Side-chain choices in a minibinder against YghW

A histidine sits amid leucines and phenylalanines on a helical face of YghW, an uncharacterized protein from Escherichia coli O6:H1. An 88-residue minibinder with three helices is modelled against this face. Its structures, and every verdict on whether a mutation helps, harms or leaves binding alone, come from computation and not from measurement.

Target sequence: MNNHFGKGLMAGLKATHADSAVNVTKFCADYKRGFVLGYSHRMYEKTGDRQLSAWEAGILTRRYGLDKEMVMDFFRENNSCSTLRFFMAGYRLEN

Starting binder: SEAHRYARRAVFEALEAAVERAVEENFSPREVFEAVLEAIDRVGRREMARLPEIAPPGGRAEMARAIRETVGDTRGFYELAARELLNA

Predicted structure:
């Protein structure tokens, strides 16, 4: 059985903003979840900004039709509600 | 800081390599997360051992802190993701 989550994670870790968003919409939910996780980490590596990374993940979660409840937990840190708030802001902003 | 930028890059590269290998070997999602967490811990130990080589003069404490914080942040992120995705 193919590991779509791992393939999506790898794609997200390697992604840039523009190209990856277009190609990902046709894949299954496991791939999409992996992609959001990897892309969020890629943004953190590039910017050092956990809140911006969460905001981007919220946008992609809405765009891909993913269940926000399953993705938002990636951003629930022990003592940080602000990261989760940025996730929800991105999610709400995306049509 | 430049120390944190270095640490983020080092952890990212190690994690990316681990994921690439896991995909090549057709790891299950559980095995991917196990490989990722192991890679994060391993790069943390490696970079801490290399502090004299990687830190600027007088900057060893800041570099050590940057490595520990980056490893901890990254590990926590993937631990939360694993818990959520593997409880299906």
């Amino acid at each position: 059985m193919n590991n779509h989550f791992g393939k999506g994670l790898m794609a997200g870790l390697k992604a840039t903003h523009a190209d990856s968003a277009v190609n990902v919409t046709k894949f299954c939910a496991d791939y999409k979840r992996g992609f959001v996780l990897g892309y969020s980490h890629r943004m953190y590596e590039k910017t050092g900004d956990r809140q911006l990374s969460a905001w981007e993940a919220g946008i992609l979660t809405r765009r891909y039709g993913l269940d926000k409840e399953m993705v938002m937990d990636f951003f629930r840190e022990n003592n940080s509600c602000s990261t989760l708030r940025f996730f929800m802001a991105g999610y709400r902003l995306e049509n | 800081s430049e120390a944190h930028r270095y640490a983020r890059r080092a952890v990212f590269e190690a994690l990316e390599a681990a994921v690439e290998r896991a995909v090549e070997e057709n790891f299950s999602p559980r095995e991917v997360f196990e490989a990722v967490l192991e890679a994060i811990d391993r790069v943390g130990r490696r970079e801490m051992a290399r502090l004299p080589e990687i830190a600027p003069p007088g900057g060893r404490a800041e570099m050590a802190r940057a490595i520990r914080e980056t490893v901890g942040d990254t590990r926590g992120f993937y631990e939360l993701a694993a818990r959520e995705l593997l409880n299906a």

The histidine is target H41, and binder F12, L15 and Y78 surround it. Each mutant is made from the running best, initially the starting binder, and compared with it. All mutations are in the binder.

The first mutant, P29H, replaces a proline in helix 2 that rests against target F5. Predicted binding is unchanged, and the starting binder remains the running best. The histidine keeps the F5 contact and also reaches target D30, but this extra touch appears to add little.

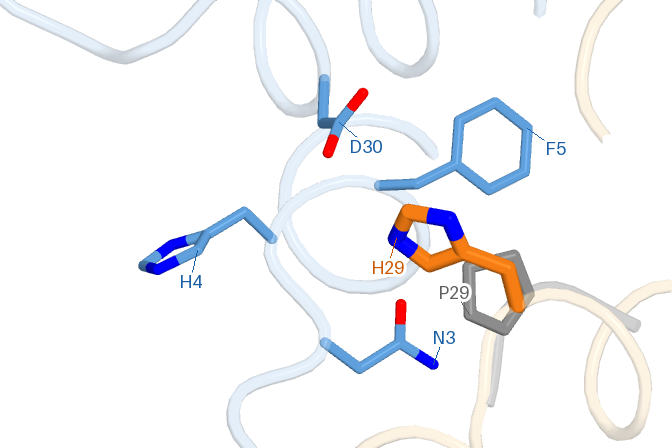
P29H near target N3, H4, F5 and D30, with the old side chain in gray, the new one in orange and target residues in blue. Throughout, dashed lines are the polar contacts of just the one model drawn; the text goes by what most predictions agree on, which may be fewer bonds.

L80R changes a helix 3 leucine that only grazes target D73, F74, R76 and E77. The result is a predicted gain, and this mutant becomes the running best. The arginine lies against target F74 and hydrogen-bonds to its backbone. Its long stem and hydrogen-donating tip probably turn a loose approach into a definite contact, and the acidic neighbourhood may suit its positive charge.

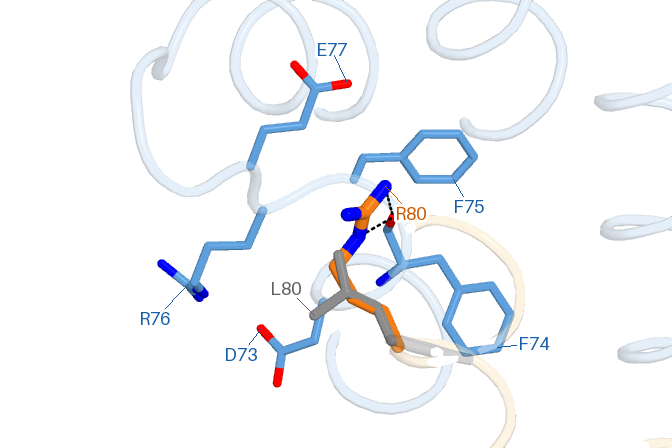
L80R beside the target stretch from D73 to E77.

S28L alters a serine in the loop before helix 2, where it brushes target N3. Predicted binding stays level, so the serine is retained. The leucine settles against target M1, but a chain end is often mobile and may offer little purchase.

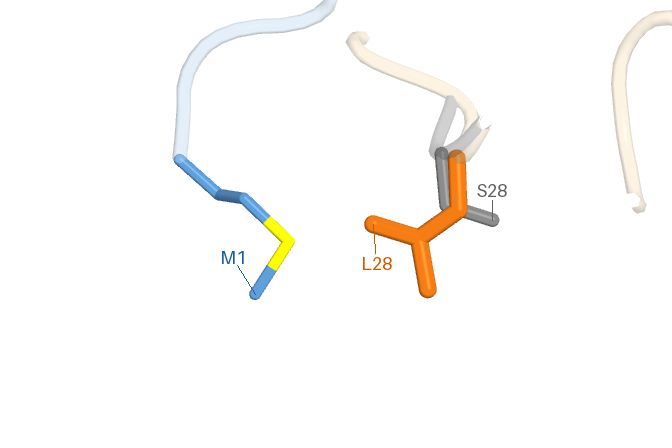
S28L with target M1.

L86A shortens a helix 3 leucine that has no lasting contact with the target. There is neither a predicted gain nor a loss, and the mutation is set aside. The alanine also finds no partner, as is natural for a position outside the interface.

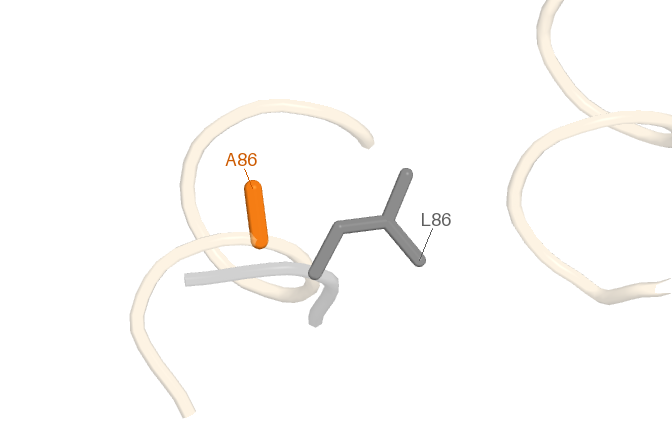
L86A, with no target residue close enough to draw.

P29Y puts a larger aromatic ring in place of the proline that touches target F5. The mutant is expected to bind about as well as the running best and is not kept. The tyrosine meets target N3, F5 and D30 and hydrogen-bonds to D30. That bond may do little more than replace those both groups would make with water.

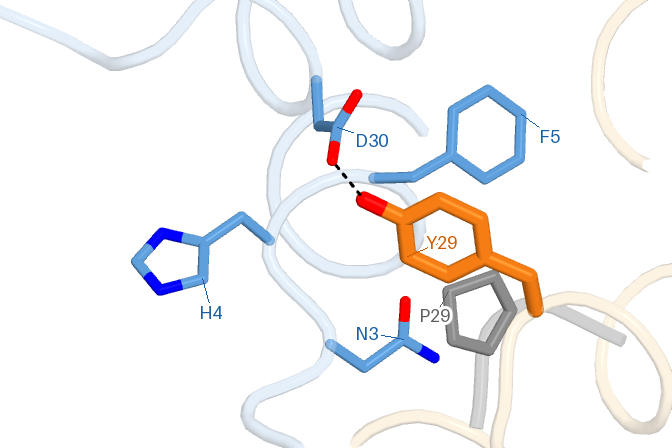
P29Y near target N3, H4, F5 and D30.

N26Y replaces a loop asparagine in glancing contact with target M1. Predicted binding is unchanged, and the asparagine stays. Despite its size, the tyrosine also only skims M1, which suggests that the added surface goes unused.

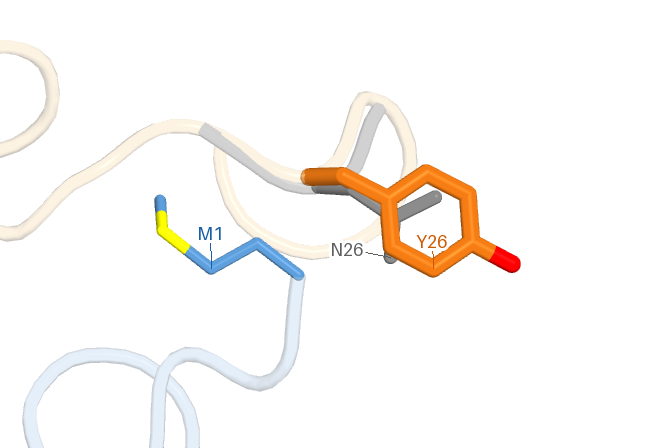
N26Y with target M1.

F12T+S28H changes two positions. In helix 1, binder F12 nestles among target L13, H41, R42 and E45, while binder S28 lightly touches target N3. The predicted loss is large, and both mutations are discarded. The threonine hydrogen-bonds to target H41 and still meets E45 but no longer reaches L13 or R42, and the new histidine merely brushes target N3. Binder L15 also loses target L13. Removing a well-enclosed ring is the likeliest cause, with a hydrogen bond a poor substitute, although F12T is not tested alone.

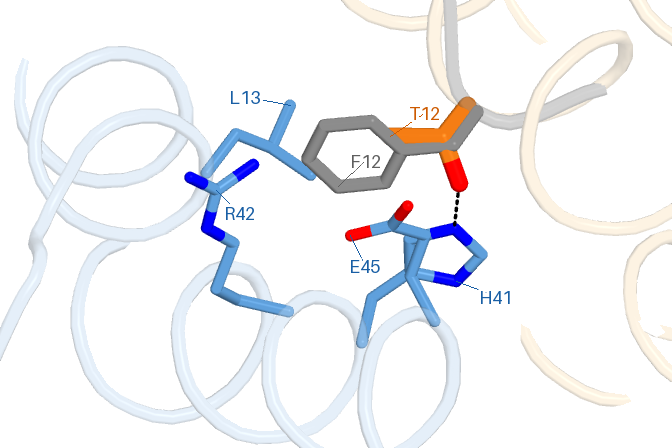
F12T among target L13, H41, R42 and E45.

F27L+F77Q replaces two phenylalanines. Binder F27, in the loop, hydrogen-bonds through its backbone to target N3, and F77, in helix 3, presses on target L37, F74 and F75. Predicted binding is about the same, so neither mutation is carried forward. The leucine preserves the backbone bond. The glutamine still touches target L37 and hydrogen-bonds to the backbone of F74, which may offset the lost packing between rings.

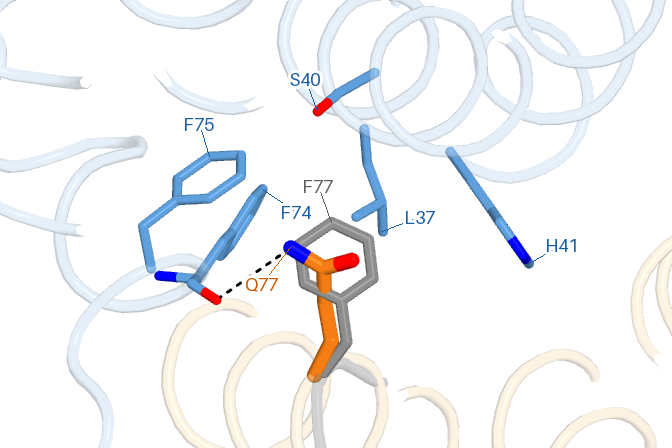
F77Q with target L37, S40, H41, F74 and F75.

A81I enlarges a helix 3 alanine that sits against target L37 and F74. No change in binding is predicted, and the alanine is retained. The isoleucine additionally reaches target F5, but binder Y78 loses its contact with target L37, so the bulk may simply redistribute the packing.

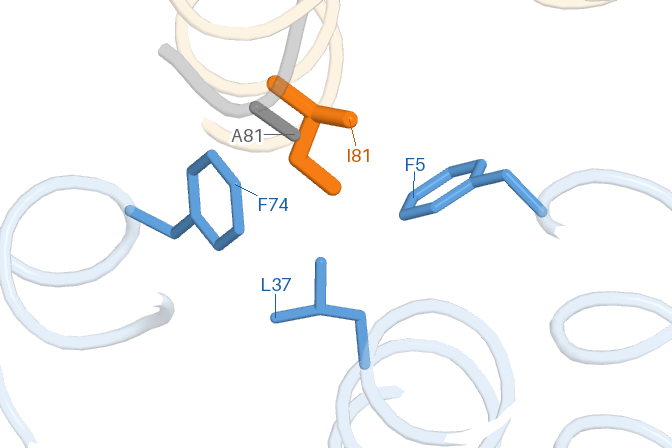
A81I among target F5, L37 and F74.

E84R reverses the charge of a helix 3 glutamate that lies against target F74 and the likewise negative target D73. This mutant is expected to be a stronger binder and becomes the running best, now carrying L80R+E84R. The arginine forms a salt bridge with target D73 and contacts M70 and F74. Relief of charge repulsion is a likely reason for the gain, though this comparison alone cannot separate it from the new attraction.

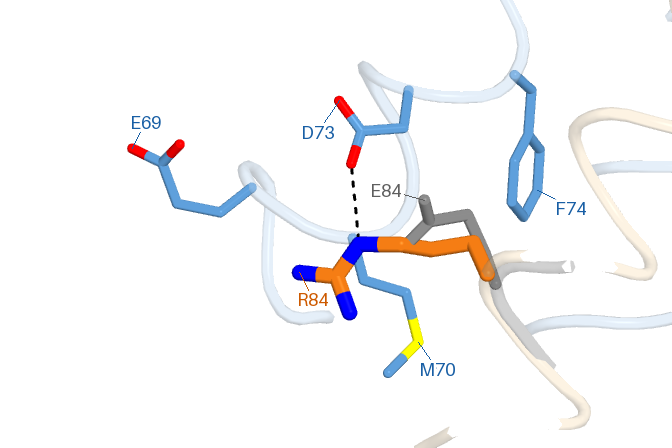
E84R beside target E69, M70, D73 and F74.

E16W+F33W introduces two tryptophans. Binder E16, in helix 1, forms a salt bridge with target K14, and F33, in helix 2, leans on target F5 and L37. Predicted binding is reduced, and the pair is dropped. W16 spreads over target M10, L13 and K14 but gives up the salt bridge. W33 keeps the old partners, while binder P29 loses touch with target F5. The missing charge pair or crowding near F5 could be responsible, and the double mutant does not distinguish them.

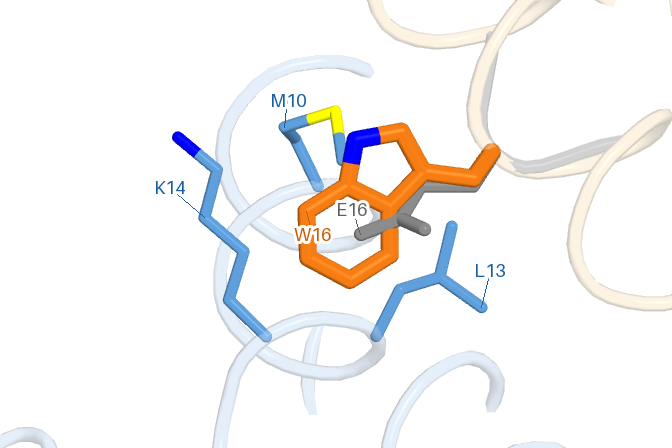
E16W with target M10, L13 and K14.

R84V exchanges the arginine that pairs with target D73, and touches M70 and F74, for a small neutral residue. Predicted binding holds steady, and the running best keeps its arginine. The valine contacts the same residues without a salt bridge, while binder R80 acquires one with target E77. The earlier gain therefore probably owes more to removing the glutamate than to adding a positive charge.

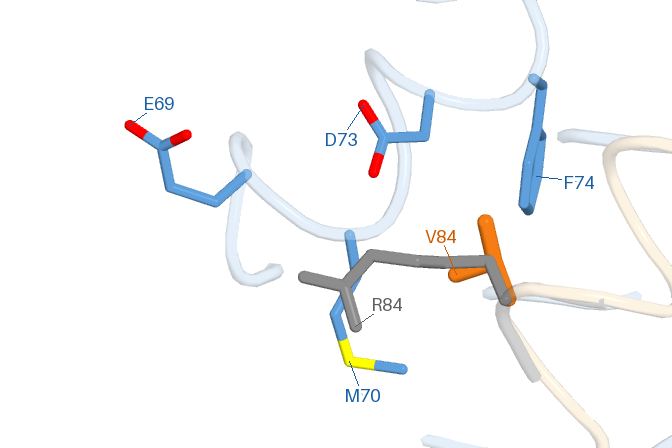
R84V beside target E69, M70, D73 and F74.

A10R replaces a helix 1 alanine that has no regular partner on the target. The mutant is expected to be an equally good binder and is not adopted. The arginine makes no lasting contact either, so its charge presumably has little to act on.

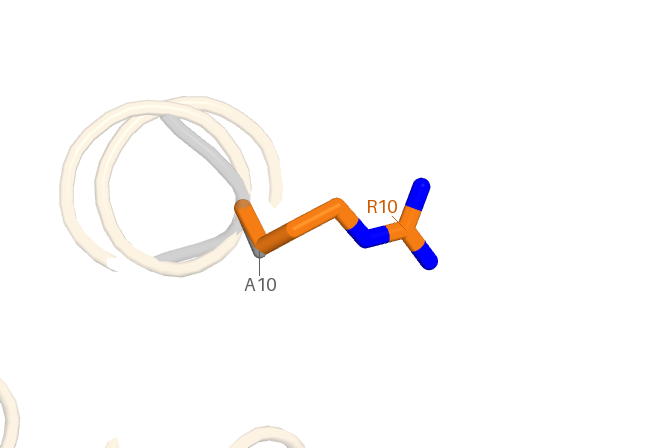
A10R, with no target residue within drawing range.

P29K+F77L changes both the proline against target F5 and the phenylalanine against target L37, F74 and F75. Predicted binding is slightly improved, and both mutations join the running best. The lysine keeps the F5 contact and forms a salt bridge with target D30, although it also approaches the positive target R33. The leucine retains the partners of the ring it replaces. The new charge pair or a better hydrophobic fit may explain the small gain, but neither mutation is tested alone.

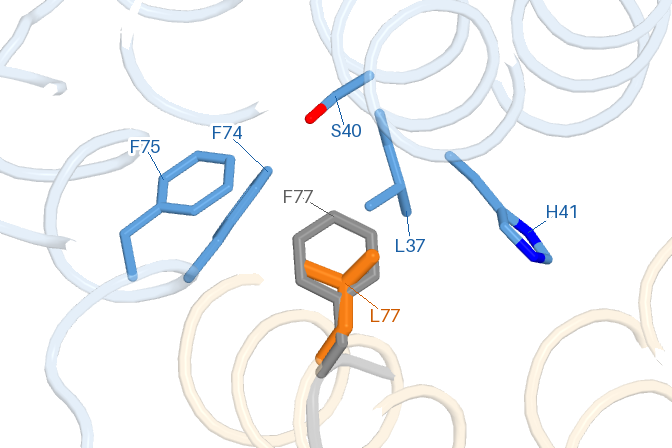
F77L with target L37, S40, H41, F74 and F75.

F27V shrinks the loop phenylalanine whose backbone bonds to target N3. Predicted binding is unaffected, and the running best stands. The valine makes the same bond, as leucine does, which suggests that this position contributes through its main chain.

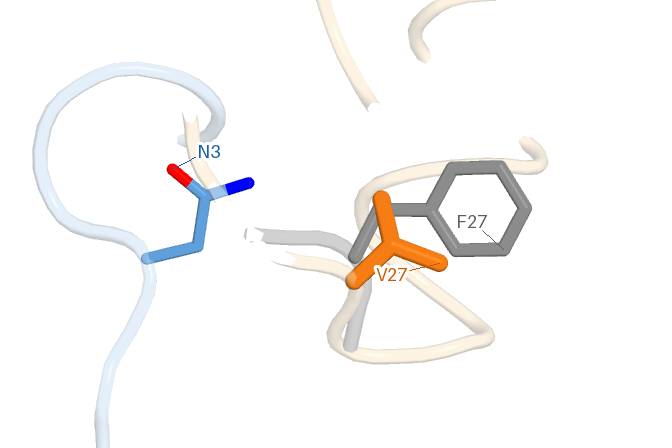
F27V with target N3.

The best design overall carries P29K+F77L+L80R+E84R and is expected to be a much stronger binder than the starting one. Its interface is predicted with confidence.

Final binder: SEAHRYARRAVFEALEAAVERAVEENFSKREVFEAVLEAIDRVGRREMARLPEIAPPGGRAEMARAIRETVGDTRGLYERAARRLLNA

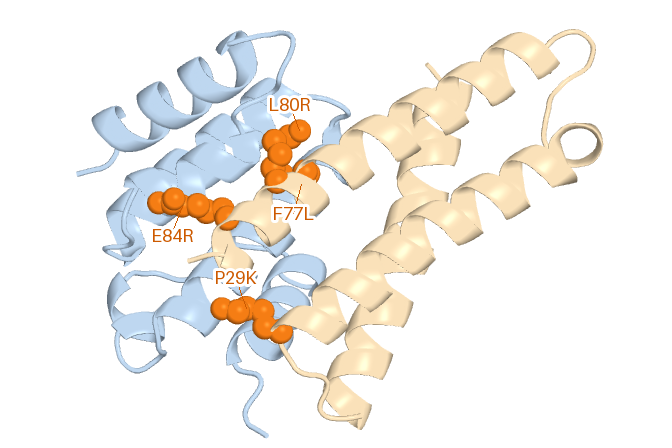
The whole final complex, with the target in pale blue, the binder in pale orange and the side chains that differ from the start as orange spheres.

Against YghW, the predictions favor a hydrophobic centre bordered by compatible charges. On binder helix 1, this means a large ring such as F12 beside target L13 and H41, with nonpolar L15, V19 and V23 along the target's first helix. Binder F33, L77, A81 and L85 cover the patch formed by target F5, L37 and F74, and binder Y78 hydrogen-bonds to target H41. At the edge, binder R8 bonds to the backbone of target Y44 and E45, and binder R9 and E16 pair with target E45 and K14, respectively. Several of these positions are never varied, so their roles rest on modelled contacts alone.

The clearest predicted preferences are for arginine at binder position 80, reaching the backbone of target F74, and for a non-acidic residue at 84, where arginine and valine serve about equally. Lysine at 29 together with leucine at 77 adds a little. The predictions disfavor a negative charge facing target D73, a small polar residue at binder position 12 (seen only alongside S28H), and paired tryptophans at 16 and 33. Extra bulk at loop positions 26 and 28, or changes away from the interface, bring no predicted benefit.